# Reshaping a minibinder against homogentisate 1,2-dioxygenase

The binder covered an exposed strand of Pseudomonas homogentisate 1,2-dioxygenase, along with nearby arginines, hydrophobic patches and the enzyme's N-terminal tail.

Target sequence: MQPARQDLPVVPGATYRDTIRIMQPVFVYRDITGIVGAPVVLQVPDHGLASDWPVWVRGAVGMPDLNREPFKQLPHRARRLSADSLEVNSQSAVGLRPSGGQLVYRPPVDLTDATAVLTIFSGADALFVLGEGAGLEVTAPGTIARTLTAAQTLLLAPGGMTYTFDLLFPGGVVTRYFTGAFT

Starting binder, 63 residues: DKEAEEILEALKKGEDLEIEHDIFHKYIKFPNVLSFVKNPKTGRWWAILEDPKTKKKTLELID

This is the structural model for those sequences.
């Protein structure tokens, strides 16, 4: 297995920013005890998410559009309302009586003791580095905001640069999660 | 689709769109999905897909 490839749509001279969500390779399942509203709110006691997160729903009755298959379909974009409820903004239960089902999600990677490092290369030479406090910011569990300043994107104008994104874990463990070019 | 074309053009111009990347596992990614982007005019999220053979990008509405 190789690191994921993610080319970034950077325009030289324009500030670039995005959000990265890094997920564990496992699934968590939680029973849904209520499905109501417009937009839909899922009642999921102690669902385990501390922030907004991509989720699937399986096995709900009375609202087929809510169900999405984790291996075949893209997740819902869920907003965390509380420890026991999530909002699915794209869905409405008006005129419907949905019930049952399970919440399914991949939990965030634990970033608590991890250090994020993004290195930009020209060939084999490191040109500059983003780090926490310098273009990378952990904003939520498993979630990193990334910013390249206008000055930094201008440095990419000649082309041919690539980058690597690594997490450094305790014990000297380095994991390369993804690499890419600038398009 | 006009909305999809507008999003692609905004990206080419370097407009400040909300962009998200979901990394499911360091070695596993949904096939064909490059990123997610929010159209600020409509508030709707789109998945940006790329055909692995032709490299042609298409957008799918996910909201």
């Amino acid at each position: 297995m190789q690191p994921a490839r993610q080319d970034l749509p950077v325009v030289p001279g324009a500030t670039y920013r995005d959000t990265i969500r890094i997920m564990q390779p496992v699934f968590v399942y939680r029973d849904i005890t209520g499905i109501v509203g417009a937009p839909v709110v899922l009642q999921v006691p102690d669902h385990g998410l501390a922030s907004d997160w991509p989720v699937w729903v399986r096995g709900a009755v009375g609202m087929p559009d809510l169900n999405r298959e984790p291996f075949k379909q893209l997740p819902h974009r869920a907003r965390r309302l509380s420890a026991d409820s999530l909002e699915v903004n794209s869905q409405s239960a008006v005129g419907l009586r949905p019930s049952g089902g399970q919440l399914v999600y991949r939990p965030p990677v634990d970033l608590t003791d991890a250090t994020a490092v993004l290195t930009i290369f020209s060939g084999a030479d490191a040109l500059f580095v983003l780090g926490e406090g310098a273009g990378l910011e952990v904003t939520a569990p498993g979630t990193i905001a990334r910013t390249l300043t206008a000055a930094q994107t201008l440095l990419l104008a000649p082309g041919g640069m690539t980058y690597t994104f690594d997490l450094l874990f305790p014990g000297g463990v380095v994991t390369r999660y993804f690499t890419g070019a600038f398009t | 689709d006009k909305e999809a074309e507008e999003i692609l053009e905004a990206l080419k111009k370097g407009e400040d769109l909300e962009i998200e990347h979901d990394i499911f596992h360091k070695y596993i990614k949904f096939p064909n999905v490059l990123s997610f982007v929010k159209n600020p005019k409509t508030g709707r999220w789109w998945a940006i897909l790329e055909d692995p053979k032709t490299k042609k990008k298409t957008l799918e509405l996910i909201d």

All structures and changes in binding were computed predictions, with nothing measured experimentally. Each design made replacements in the baseline, the best binder so far, and was compared with it.

## Design 1

Changing tyrosine 27 to phenylalanine altered a loop residue that touched target Met1 and Gln2. The predicted effect was neutral, and the baseline stood. Phe27 found no lasting partner, suggesting that those tail contacts contributed little.

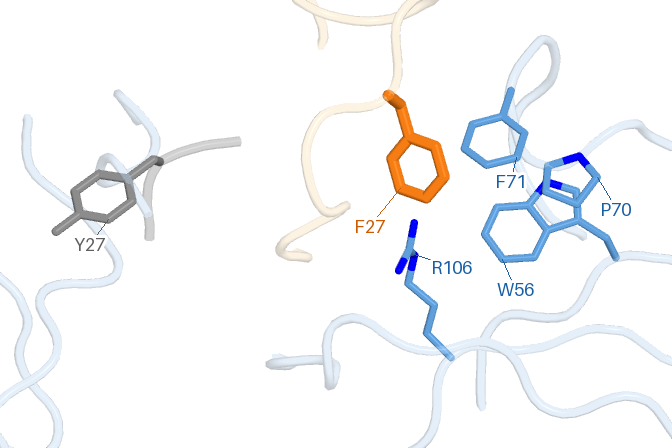
Tyrosine 27 (gray) to phenylalanine (orange), with target Trp56, Pro70, Phe71 and Arg106 in blue. Only one of the repeated predictions is pictured each time, with dashes for its possible hydrogen bonds; some don't hold up in repeat predictions, and the text doesn't count them.

## Design 2

This design changed phenylalanine 30 to histidine and proline 31 to tyrosine. Phe30 had rested on target Leu74, while Pro31 had no consistent contact. The pair was expected to help and became the baseline. Neither new residue held onto the target, but binder His25 reached target Trp56, and binder Ile28 met target Lys72 and Leu74. Loop rearrangement may explain the gain.

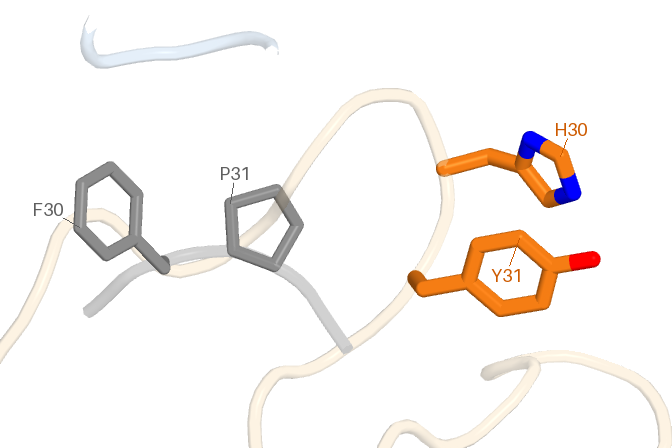
Phenylalanine 30 to histidine and proline 31 to tyrosine, with no target residue nearby.

## Design 3

Next came isoleucine 28 to aspartate and valine 33 to proline. Both old residues touched target Leu74, and Ile28 also met target Lys72 and Gln73. The predicted effect was positive, so both were kept. The binder shifted: Pro33 lay against target Arg5 and Gln6, Asp28 had no stable partner, and binder Ile23 gained a backbone hydrogen bond with target Met23. Longer strand pairing may have helped, though neither replacement could be credited alone.

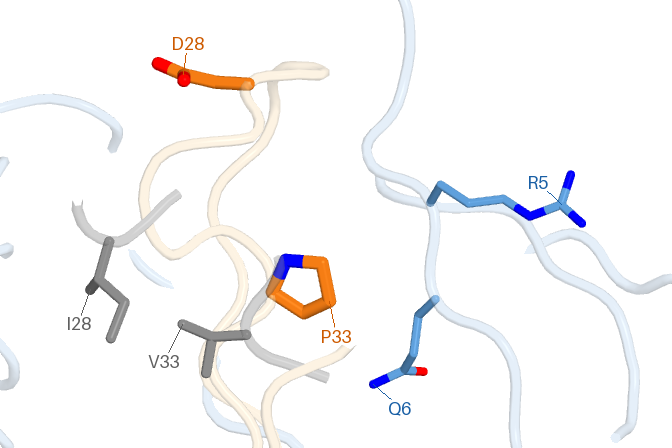
Isoleucine 28 to aspartate and valine 33 to proline, with target Arg5 and Gln6.

## Design 4

Isoleucine 23 to tyrosine was combined with tyrosine 31 to serine. Their old side chains touched target Phe178 and the Phe71–Leu74 loop, respectively. Predicted binding stayed level, and neither was kept. Tyr23 reached further, including to target Ile22 and Tyr177, while Ser31 let go of the loop.

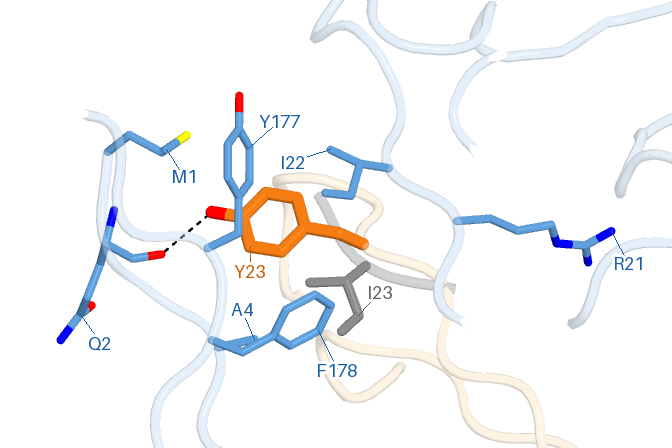
Isoleucine 23 to tyrosine, with target Ile22, Tyr177 and Phe178.

## Design 5

The replacements were glycine 14 to tryptophan and tryptophan 45 to glycine. Gly14 had grazed target Val11 and Ala14, and Trp45 lay against target Arg77. Together they were expected to hurt badly and were discarded. The binder could not be placed reliably. Crowding at position 14 or loss of an aromatic strand residue could have been responsible.

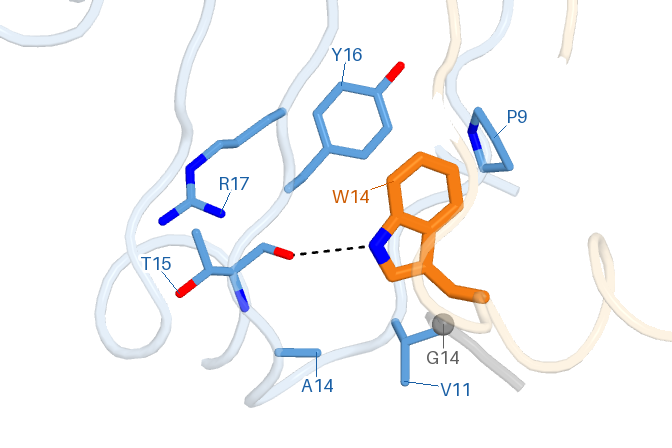
Glycine 14 to tryptophan, with target Val11, Ala14 and Tyr16.

## Design 6

Lysine 2 to glutamate reversed a charge on the binder's helix, at a position without regular target contact. No change in binding was predicted, and Lys2 stayed. Glutamate also lay outside the interface, probably explaining the indifference.

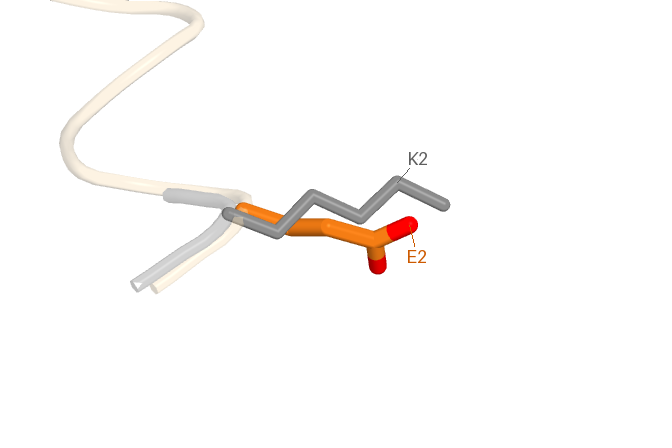
Lysine 2 to glutamate, with no target residue nearby.

## Design 7

Aspartate 22 to alanine removed a side chain that formed a salt bridge with target Arg21 and touched target Met23. The predicted effect was negligible, leaving the baseline unchanged. Alanine kept only the Met23 contact, so this bridge appeared dispensable.

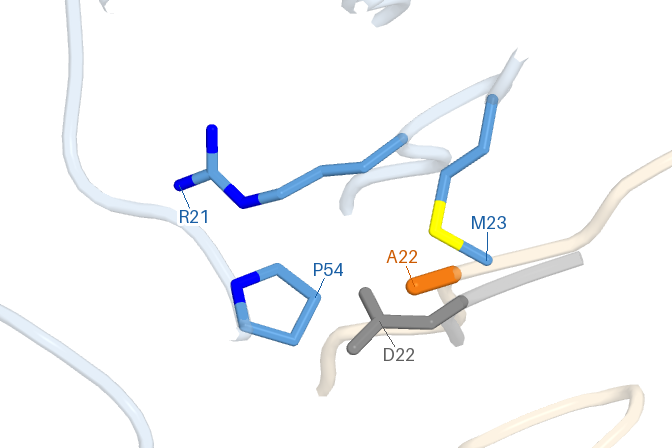
Aspartate 22 to alanine, with target Arg21, Met23 and Pro54.

## Design 8

Glutamate 20 to serine shortened a strand residue that bridged target Arg21 and Arg77. This was expected to hurt and was dropped. Serine only brushed the arginines and target Thr19, presumably lacking the reach and charge to hold them.

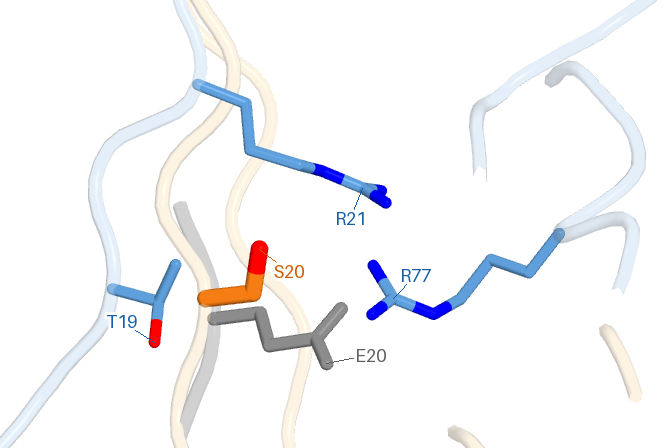
Glutamate 20 to serine, with target Thr19, Arg21 and Arg77.

## Design 9

Isoleucine 19 to tyrosine changed a residue that leaned on target Asp18 and paired with the backbone of target Thr19. The predicted effect was strongly negative, so isoleucine remained. Tyrosine kept both contacts and added target Pro9 and Tyr16. The contacts did not explain the loss.

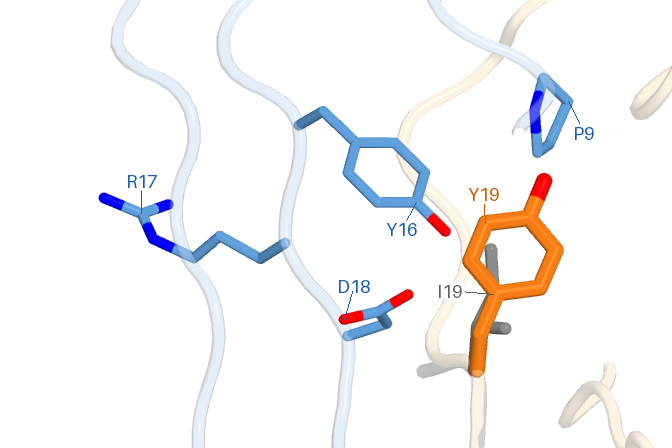
Isoleucine 19 to tyrosine, with target Pro9, Tyr16 and Asp18.

## Design 10

Histidine 21 to phenylalanine came with histidine 25 to aspartate. His21 had hydrogen-bonded to target Gln6, Tyr16 and Asp18, while His25 touched target Met1, Thr175 and Tyr177 and bonded to the Arg176 backbone. The pair had a negative predicted effect and was set aside. Phe21 preserved strand pairing but could not make the side-chain hydrogen bonds, and Asp25 touched only target Pro25. Either loss could have mattered.

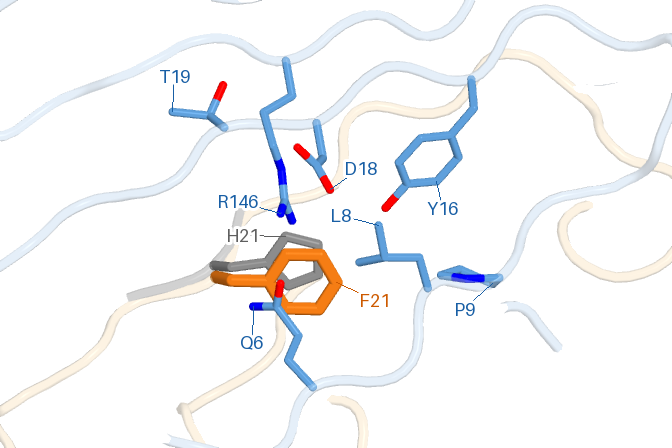
Histidine 21 to phenylalanine, with target Gln6, Leu8, Tyr16 and Asp18.

## Design 11

Isoleucine 23 to tyrosine, beside target Phe178, was now tried alone. It was expected neither to help nor to hurt, and was not adopted. The ring added contacts with the target's tail, Ile22 and Tyr177, while backbone pairing persisted. Comparison with design 4 suggested that binder Tyr31 also contributed little.

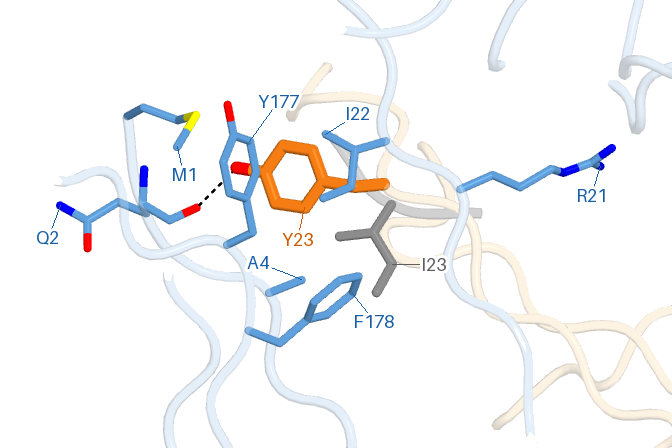
Isoleucine 23 to tyrosine, with target Met1, Gln2, Tyr177 and Phe178.

## Design 12

Leucine 34 to alanine trimmed a second-strand residue lying against target Leu74 and Pro75. With a positive predicted effect, it joined the baseline. Alanine only skimmed Leu74, while binder Asp22 switched its salt bridge from target Arg21 to Arg77, and binder His30 bonded to target Gln2. Less bulk may have let the interface settle.

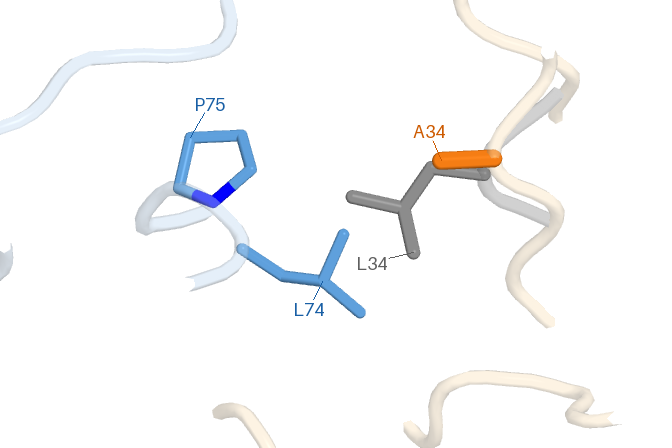
Leucine 34 to alanine, with target Leu74 and Pro75.

## Design 13

Aspartate 28 to asparagine neutralized a loop residue that scarcely reached target Met1. The predicted effect was large and negative, and Asp28 was retained. Asparagine had no persistent contact, and binder Asp22 and Phe36 both lost target Arg77. The charge may have supported the loop's position indirectly.

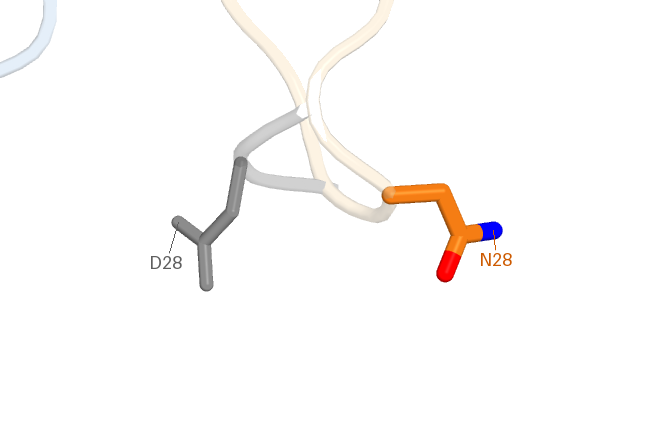
Aspartate 28 to asparagine, with no target residue nearby.

## Design 14

Isoleucine 62 to valine shortened a side chain near the binder's C-terminus that touched target Leu74 and Arg77. It was expected to help and was carried forward. Valine gave up those contacts but kept a backbone hydrogen bond to target Arg68. Binder Ile23 gained target Ile22, and binder Lys26 paired with the backbone of target Ala4, perhaps reflecting better overall seating.

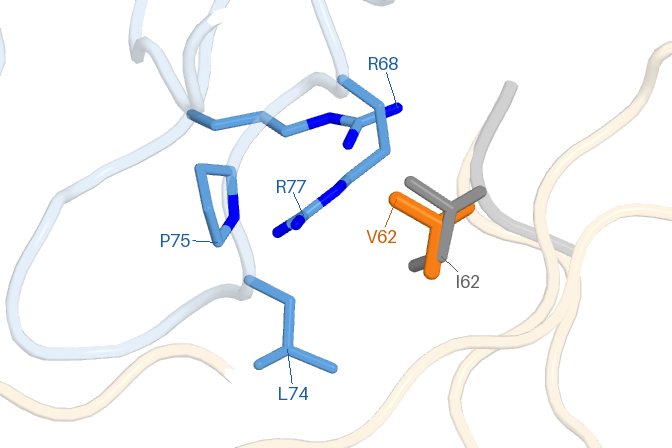
Isoleucine 62 to valine, with target Arg68, Leu74, Pro75 and Arg77.

## Design 15

Aspartate 16 to arginine accompanied isoleucine 23 to valine. Asp16 had lightly touched target Arg17, and Ile23 nestled against target Ile22, Tyr177 and Phe178. Expected to hurt greatly, the pair was rejected. Arg16 put a positive charge beside Arg17, and the valine side chain reached only Phe178. Repulsion and reduced packing were both plausible causes.

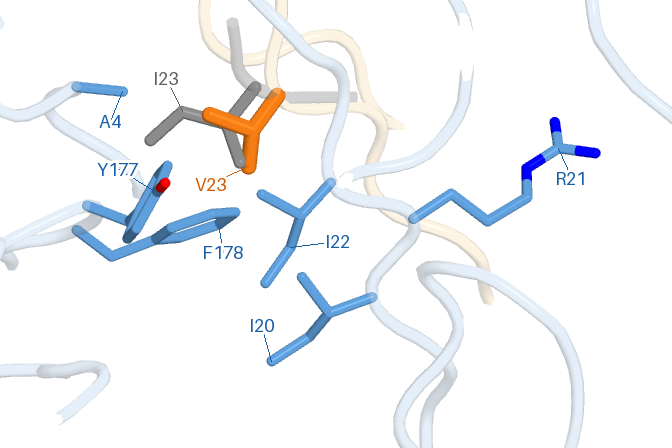
Isoleucine 23 to valine, with target Ile22, Tyr177 and Phe178.

## Design 16

Isoleucine 19 to leucine moved a branch in the side chain resting on target Tyr16 and Asp18. The predicted effect was sharply negative, and the baseline held. Leucine kept the same partners, though binder Lys26 lost its bond to target Ala4. Since tyrosine also fared poorly, this position may depend on isoleucine's shape, whose β-branching suits strands.

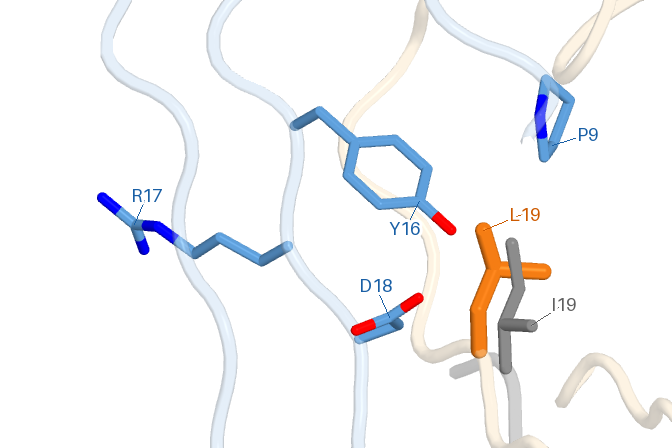
Isoleucine 19 to leucine, with target Pro9, Tyr16 and Asp18.

## What the predictions favored

Design 14 was best overall, with predicted binding far better than at the start. It carried Asp28, His30, Tyr31, Pro33, Ala34 and Val62.

Final sequence: DKEAEEILEALKKGEDLEIEHDIFHKYDKHYNPASFVKNPKTGRWWAILEDPKTKKKTLELVD

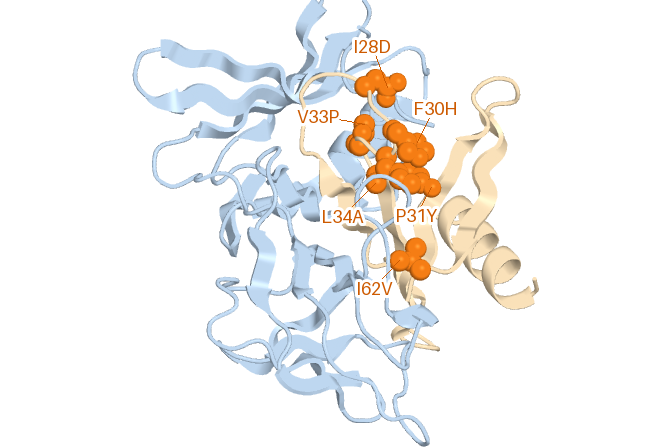
The final complex, with the target pale blue, the binder pale orange and changed side chains as orange spheres.

The predictions favored a binder strand, residues 19–23, paired with the backbone of target Thr19, Arg21 and Met23. Along it they preferred isoleucine at 19 and glutamate at 20, the latter bridging target Arg21 and Arg77. Hydrogen-bonding histidine probably suited 21. Position 22 tolerated alanine, and 23 accepted isoleucine or tyrosine against the target's aromatic patch.

Around that strand, they favored binder Asp28 together with Pro33, the His30 and Tyr31 pair, and smaller hydrophobic side chains at 34 and 62. In the final model, binder Phe36 and Trp45 lay against target Arg77, and binder Asp63 bridged to target Arg68, though none was tested alone.

They disfavored leucine or tyrosine at 19, serine at 20 and asparagine at 28. Paired replacements also cast doubt on bulk at 14, positive charge at 16, phenylalanine at 21, valine at 23, aspartate at 25 and glycine at 45.